User: The target is organic hydroperoxide resistance protein from Mycobacteriales.

Target sequence: MTVTPVYRVSSTSRGGGRDGEVVSDSGRIDLTLAPPVEMGGNGDGSNPEELFSAGWAACFMGALRLVSKNAGVAVPEGTEVRVTVGIGKDDADDGFGLTGDIDVYLPGLDTAQANELALAAHGFCPYSKATRGNIVSTVTSRV

Starting minibinder: GYSSSEELAEAVLEAFKEEFPKAYEEYRGDVLEAFEYFREFVRLVREEGLSSDEAFQRVAQKMFDSGKGHLARYLVMYTVALRKLLAAQ

Modelled complex:
Amino acid sequence: MTVTPVYRVSSTSRGGGRDGEVVSDSGRIDLTLAPPVEMGGNGDGSNPEELFSAGWAACFMGALRLVSKNAGVAVPEGTEVRVTVGIGKDDADDGFGLTGDIDVYLPGLDTAQANELALAAHGFCPYSKATRGNIVSTVTSRV
Amino acid sequence: GYSSSEELAEAVLEAFKEEFPKAYEEYRGDVLEAFEYFREFVRLVREEGLSSDEAFQRVAQKMFDSGKGHLARYLVMYTVALRKLLAAQ
């Protein structure tokens, strides 16, 4: 697969990484990072897992709306995409890995159609494509 | 009715062309490639007795495992065309 970019953006990490700052070139992302309390930090900042989950959720919603439009199906008012990113020890090596669980809420839609759209969105979403075969992930829908 | 999974799938391809003519015209290669996955969807439901949810999940997973996840949106369009075809019967 080859991609010719139509949009490029950079972000810069300074300081300790997980205990530092991250700033995008536009300045629209300008965040203090700190490990969460669950990992022994003070919790006074964001973390890479929150950033990844936010980007994936937004990207997935765009994919969901596109595949729904392609199929002539209106996306219901109140639709939500929730992405939960986990981090843990990778059983295959000495490192760490991620998980990603995607919950799609399509209130009032036909149950089978909601499942179909969620799976199609997972096939189309660039974050889902980027992680395929490398992150254990689930996709579920609710109506 | 339809006497075979292939007969039903072919009828849905014709319904797809009527329902989504721009997609068929502009993305014919991808649409026809996705049709092969739709054949499998129909076969799983009619011949192996899977629910539509189970069949769709299995076929979508095959698409993902083969690097063809981008085609799953056409699979949805086939199931829309299928539902409309059957409702008109």

Every structure and outcome discussed here is a computed prediction rather than a measurement.

The first mutant is M77L. In the starting design, our template, Met77 on helix 5 rests against the target's Asn70 and Ala71. What does leucine do?

Model: The change is predicted to be harmful. Leu77 still touches target Ala71 but not Asn70, and binder Arg73 loses its hydrogen bond to that asparagine. Methionine's longer, unbranched chain probably spans this patch better, so it stays.

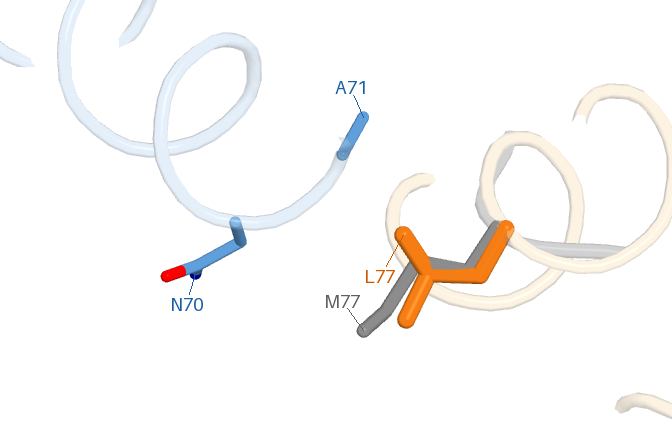
M77L is shown beside target Asn70 and Ala71, with the old side chain gray, the new one orange and target residues blue. The close-ups each come from a single predicted structure, whose polar contacts are dashed; only those that persist from model to model count as bonds in the text.

User: On the same helix, Arg73 lies against target Val67 and Phe124 and hydrogen-bonds to Asn70. How does R73Y fare?

Model: It is predicted to be harmless but no better, so the template is unchanged. Tyr73 touches target Val67 and Asn70, giving up Phe124 and the hydrogen bond, while binder Arg83 gains a salt bridge to target Asp110. The gains and losses may cancel.

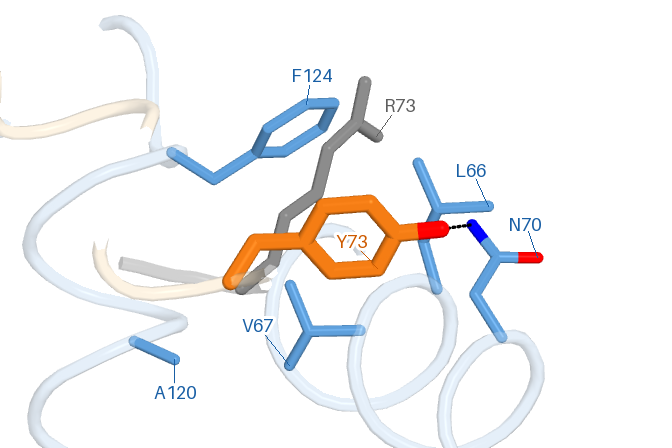
R73Y is shown with target Leu66, Val67, Asn70, Ala120 and Phe124.

User: Ala60, on binder helix 4, touches target Leu119. What about A60K?

Model: Lysine here is predicted to be very harmful, and the mutant cannot be placed reliably on the target. A long, charged side chain probably fits poorly where a methyl group meets a hydrophobic leucine.

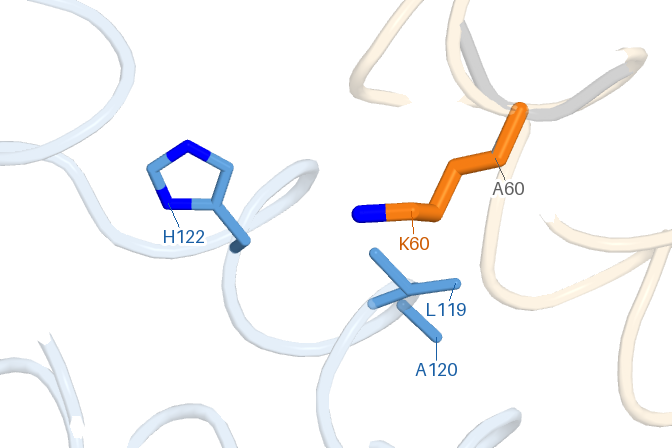
A60K is overlaid on the template's pose, near target Leu119, Ala120 and His122.

User: F20T changes a binder loop residue that leans on target Ala71. What happens?

Model: This one is predicted to be harmful. Thr20 makes no lasting contact with the target, and the hydrogen bond from binder Arg73 to target Asn70 disappears. Threonine seems too short to bridge the gap that the phenylalanine ring covers.

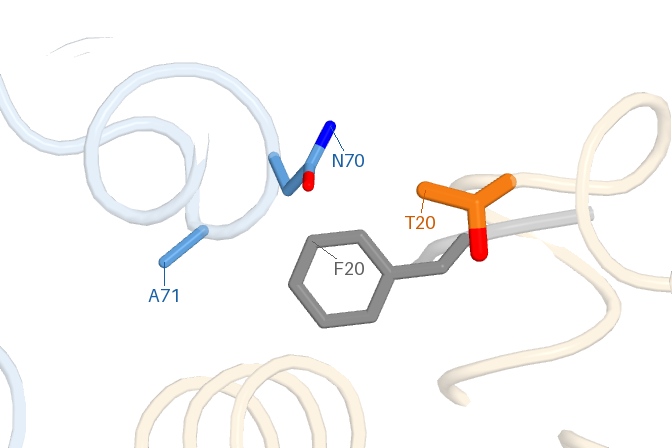
F20T appears alongside target Asn70 and Ala71.

User: Back at Ala60 and its contact with target Leu119, how does A60L do?

Model: It is predicted to be strongly harmful, with no dependable binding arrangement. Because leucine is hydrophobic and uncharged, the problem it shares with lysine is likely bulk. The template keeps alanine.

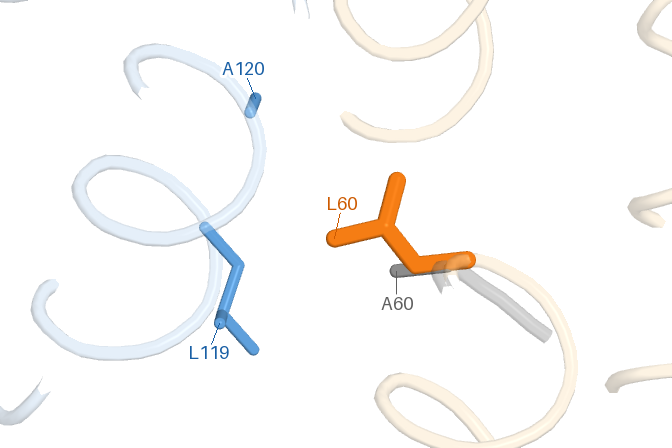
A60L is drawn with target Leu119 and Ala120.

User: Asp53 on helix 4 sits against target Ala112. What is the effect of D53V?

Model: The change is predicted to be helpful, and this mutant becomes the template. Val53 keeps the contact with target Ala112, and binder Gln57 gains a hydrogen bond to target Asn115. A nonpolar side chain plausibly suits alanine's methyl group better than a carboxylate, which is costly to remove from water.

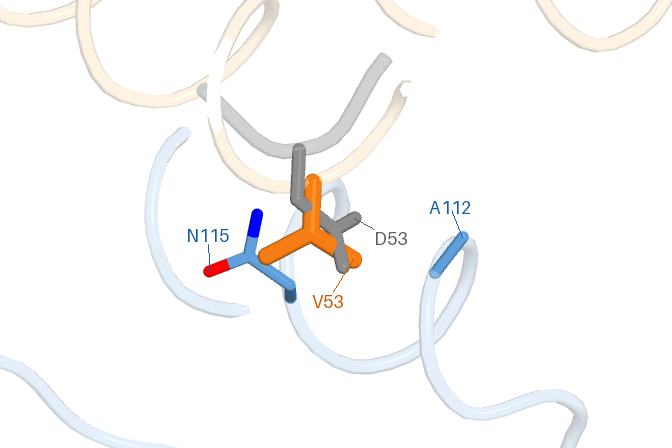
D53V is shown near target Ala112 and Asn115.

User: Further along helix 4, Phe64 contacts target Leu119, His122, Gly123 and Arg132. How does F64L compare with the new template?

Model: Leucine is predicted to be very harmful here. Of those target residues, it reaches only Arg132. The broad, flat ring apparently covers a surface that a smaller aliphatic side chain cannot.

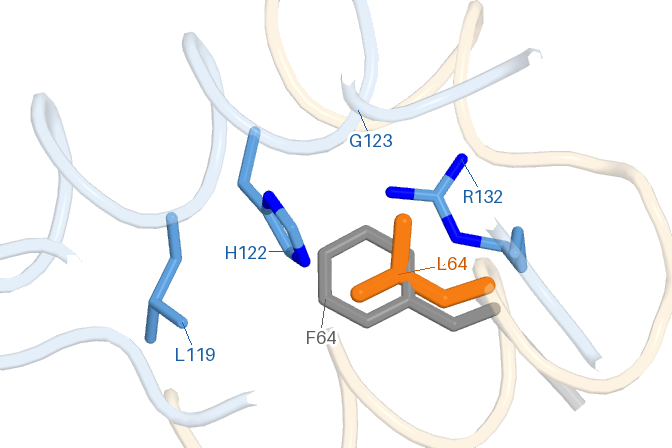
F64L is seen with target Leu119, His122, Gly123 and Arg132.

User: And F64N, replacing the same ring on the same patch?

Model: That too is predicted to be severely harmful, and the binder's position on the target becomes uncertain. Asparagine is both smaller and polar, so it presumably supplies little of the ring's packing. Phe64 stays.

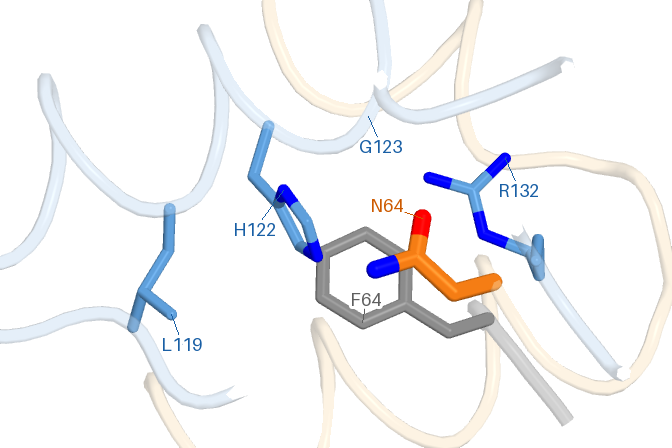
F64N is drawn among target Leu119, His122, Gly123 and Arg132.

User: Phe56, also on helix 4, presses against target Glu116 and Leu119. What does F56V do?

Model: The mutant's change is predicted to be very harmful. Val56 touches target Glu116 but misses Leu119, and binder Gln57 loses its hydrogen bond to target Asn115. Valine is still hydrophobic, which suggests that reach and surface area matter here.

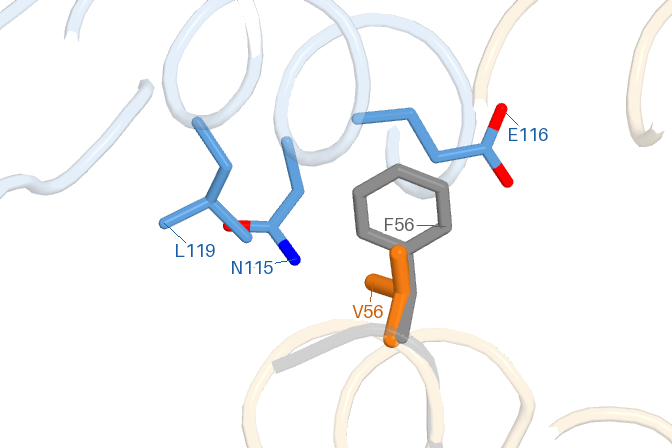
F56V appears with target Asn115, Glu116 and Leu119.

User: On helix 5, Ala72 meets target Ala120. How about A72T?

Model: It is predicted to be harmful. Thr72 still meets target Ala120, so the contacts alone do not explain the result. One possibility is that a hydroxyl group is poorly accommodated against this nonpolar spot.

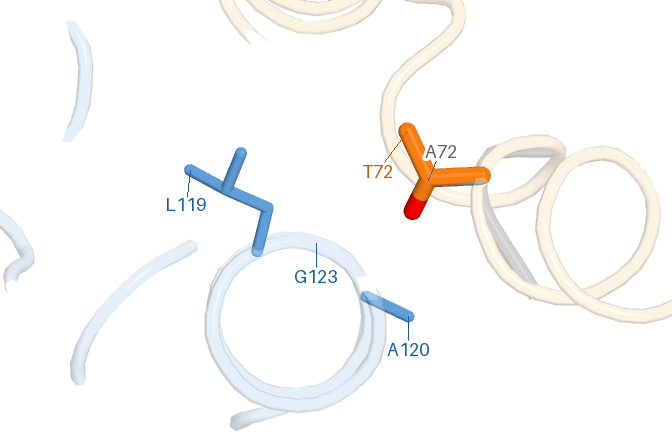
A72T is shown beside target Leu119, Ala120 and Gly123.

User: Gln57 on helix 4 hydrogen-bonds to target Asn115 and touches Leu119. What comes of Q57N?

Model: In this template, the change is predicted to be highly harmful. No trustworthy model of the complex emerges, so there are no new contacts to interpret. Asparagine keeps the amide but is a methylene shorter, which may cost packing against target Leu119 that this template relies on.

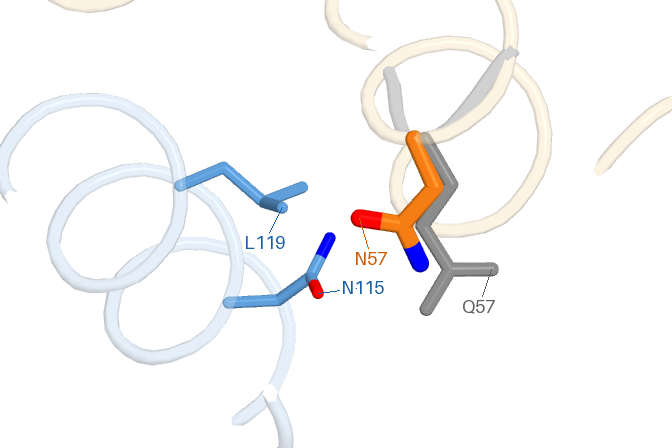
Q57N is laid onto the template's pose beside target Asn115 and Leu119.

User: Arg83 on helix 5 forms a salt bridge with target Glu116 and lies against Gln113. What about R83Y?

Model: Tyrosine is predicted to be very harmful. It hydrogen-bonds to target Glu116, but the salt bridge and the Gln113 contact are gone. A neutral hydroxyl is probably a poor substitute for a positive charge beside this acidic residue.

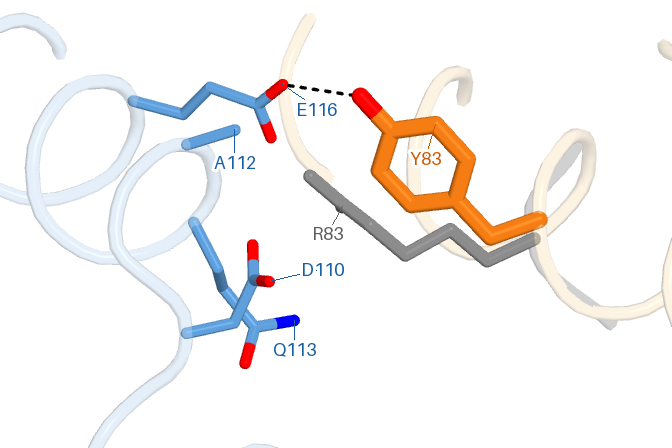
R83Y is shown with target Asp110, Ala112, Gln113 and Glu116.

User: A60I puts another side chain in place of the alanine that faces target Leu119. How does it fare?

Model: It is predicted to be harmful. Ile60 does touch target Leu119, but binder Phe64 no longer does. Binder Gln57 also loses its hydrogen bond to target Asn115, and binder Arg73 parts from target Val67. The extra bulk may wedge the surfaces apart, consistent with lysine and leucine at this position.

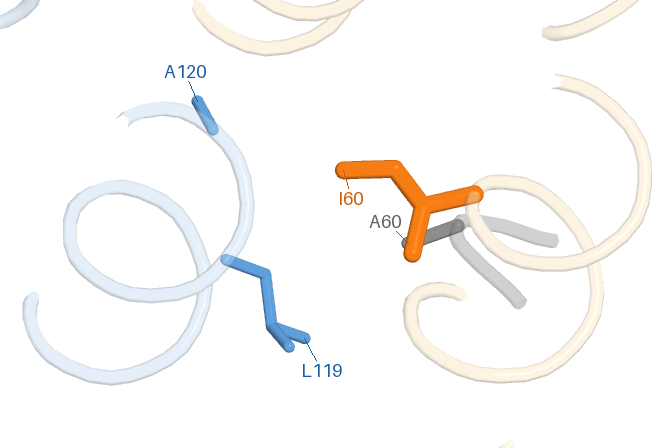
A60I is seen next to target Leu119 and Ala120.

User: Returning to Ala72, which rests on target Ala120, what does A72I do?

Model: This change is predicted to be helpful, and it joins D53V in the template. Ile72 keeps the contact with target Ala120, while binder Gln57 and Phe64 both lose touch with target Leu119, so the contacts offer no clear reason for the gain. Isoleucine and threonine are both beta-branched, and their opposite outcomes suggest that added nonpolar surface suits this site where a hydroxyl does not.

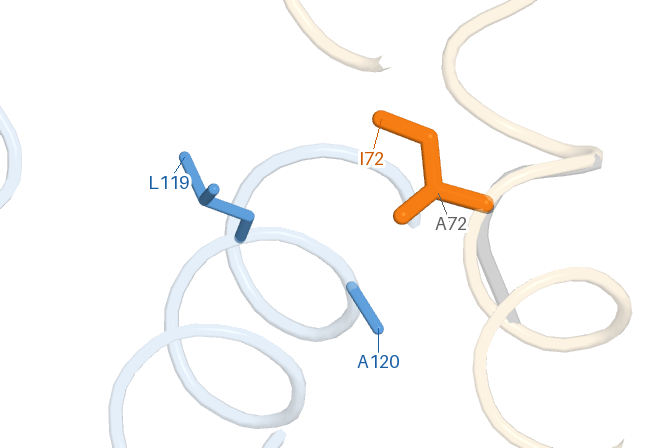
A72I is drawn beside target Leu119 and Ala120.

User: In the current template, Arg73 touches target Val67 and Phe124, without a hydrogen bond to Asn70. How does R73Q turn out?

Model: Glutamine is predicted to be helpful and is carried forward. Gln73 touches only target Val67, so no new contact accounts for the improvement. A shorter, neutral side chain may be easier to settle beside hydrophobic residues than a flexible, charged one, although tyrosine's result in the starting design suggests that removing the charge is not enough.

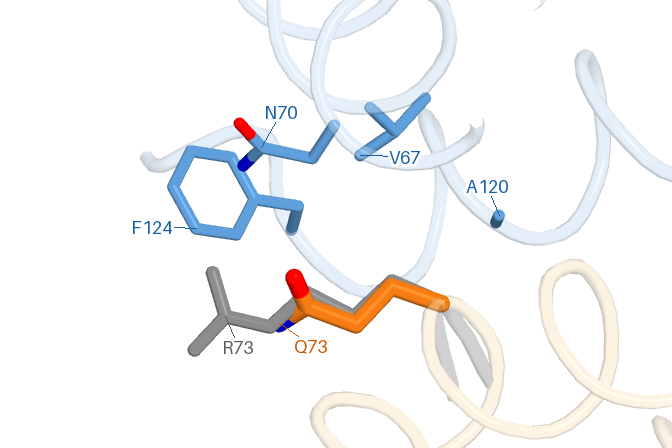
R73Q appears with target Val67, Asn70, Ala120 and Phe124.

User: Tyr27 lies in a binder loop and has no persistent contact with the target. What about Y27H?

Model: The swap is predicted to be harmless, with no real gain, and the template keeps tyrosine. His27 does not engage the target either, which probably explains why so little changes.

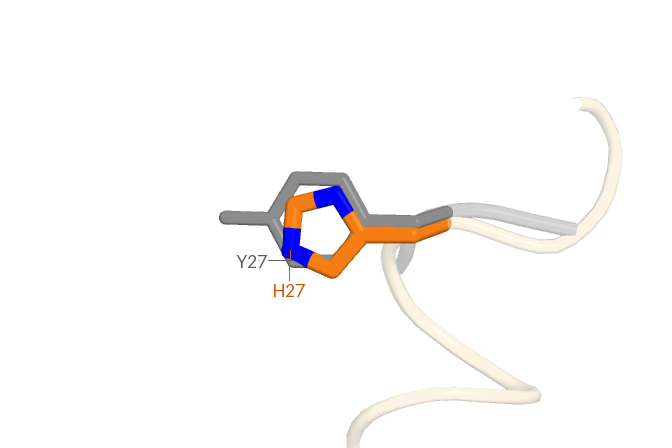
Y27H is shown with no target residue near enough to draw.

User: Gln57 now both touches and hydrogen-bonds to target Asn115. What does Q57N do in this template?

Model: Here it is predicted to be harmless, though no improvement, so Gln57 stays. Asn57 preserves the hydrogen bond to target Asn115 but not the packing, and binder Ala60 loses contact with target Leu119. The same change is very harmful before A72I/R73Q. Perhaps length matters less now that Gln57 no longer leans on target Leu119, but neither intervening change can be singled out as the cause.

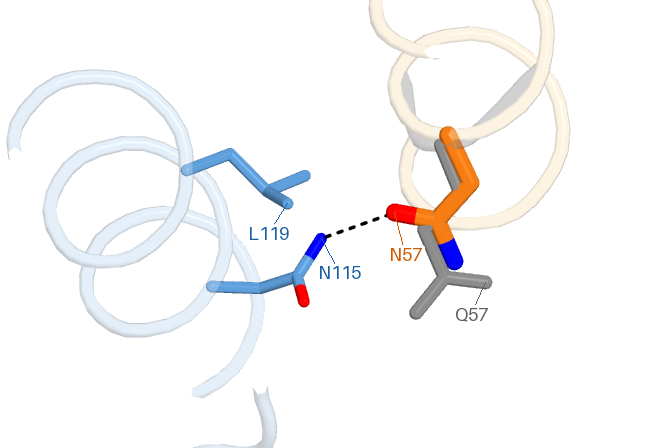
Q57N is shown near target Asn115 and Leu119.

User: And Q57E, at that same glutamine facing target Asn115?

Model: Glutamate is predicted to be harmful. It retains both the hydrogen bond and the packing with target Asn115, so the contacts leave the loss unexplained. With the shape nearly unchanged, the likely cost is a negative charge partly buried near an already acidic target helix.

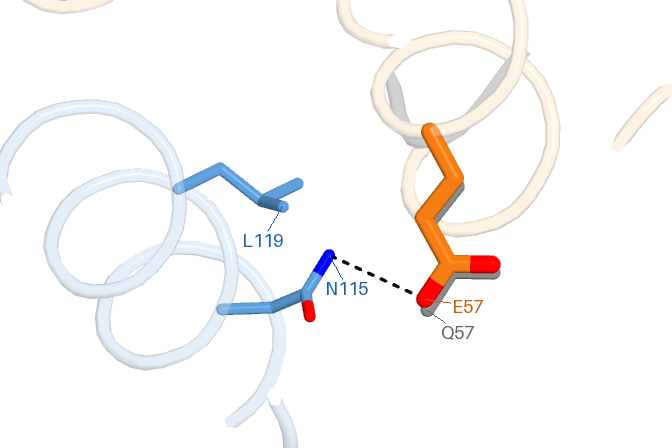
Q57E is drawn with target Asn115 and Leu119.

User: Gly69 on helix 5 only grazes target Gly123. What happens with G69F?

Model: It is predicted to be very harmful. Phe69 settles against target His122 and Gly123, but binder Phe64 loses those same partners, and binder Ala60 separates from target Leu119. The new ring appears to compete for a surface that Phe64 already covers.

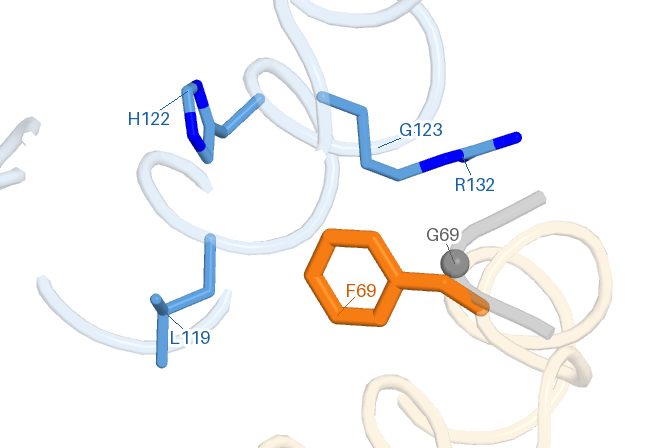
G69F is shown with target Leu119, His122, Gly123 and Arg132.

User: Which design is best overall?

Model: The best is D53V/A72I/R73Q. It is predicted to be far better than the starting design, and its interface is modelled with confidence.

Final sequence: GYSSSEELAEAVLEAFKEEFPKAYEEYRGDVLEAFEYFREFVRLVREEGLSSVEAFQRVAQKMFDSGKGHLIQYLVMYTVALRKLLAAQ

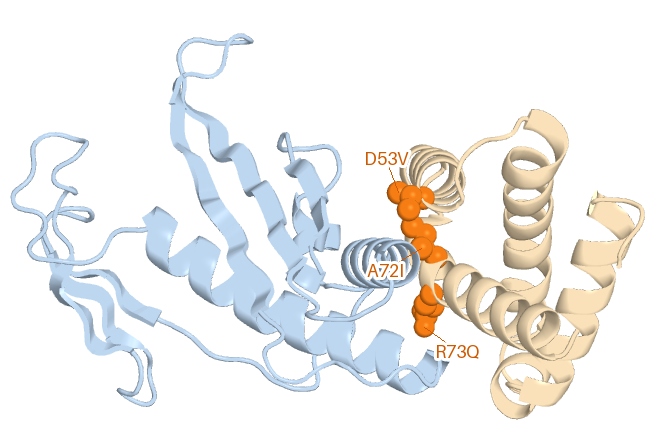
The whole final complex is shown with the target pale blue, the binder pale orange and the side chains that differ from the start as orange spheres.

User: What does this target want from a binder?

Model: The predictions favor a binder whose helices 4 and 5 cover the target helix running from Ala112 to Phe124. On helix 4, they favor large aromatic rings: Phe56 against target Glu116 and Leu119, and Phe64 against target His122, Gly123 and the loop residue Arg132. Between them, Ala60 is best kept small. Opposite the target's Ala112 and Ala120, the branched hydrophobic side chains of Val53 and Ile72 are preferred.

The modelled polar contacts center on target Glu116, which takes a hydrogen bond from binder Thr79 and a salt bridge from binder Arg83, with binder Val76 alongside. No mutant tests Val76 or Thr79. Arg83 also pairs with target Asp110, so a positive charge seems to suit that position. Neutral amides are favored at binder Gln57, facing target Asn115, and Gln73, facing target Val67. Binder Phe20 and Met77 supply the long nonpolar side chains that reach target Ala71.

The predictions argue against shrinking the binder's interface phenylalanines, shortening Met77, adding bulk at positions 60 or 69, placing a hydroxyl at 72 or a negative charge at 57, and giving up the salt bridge at 83.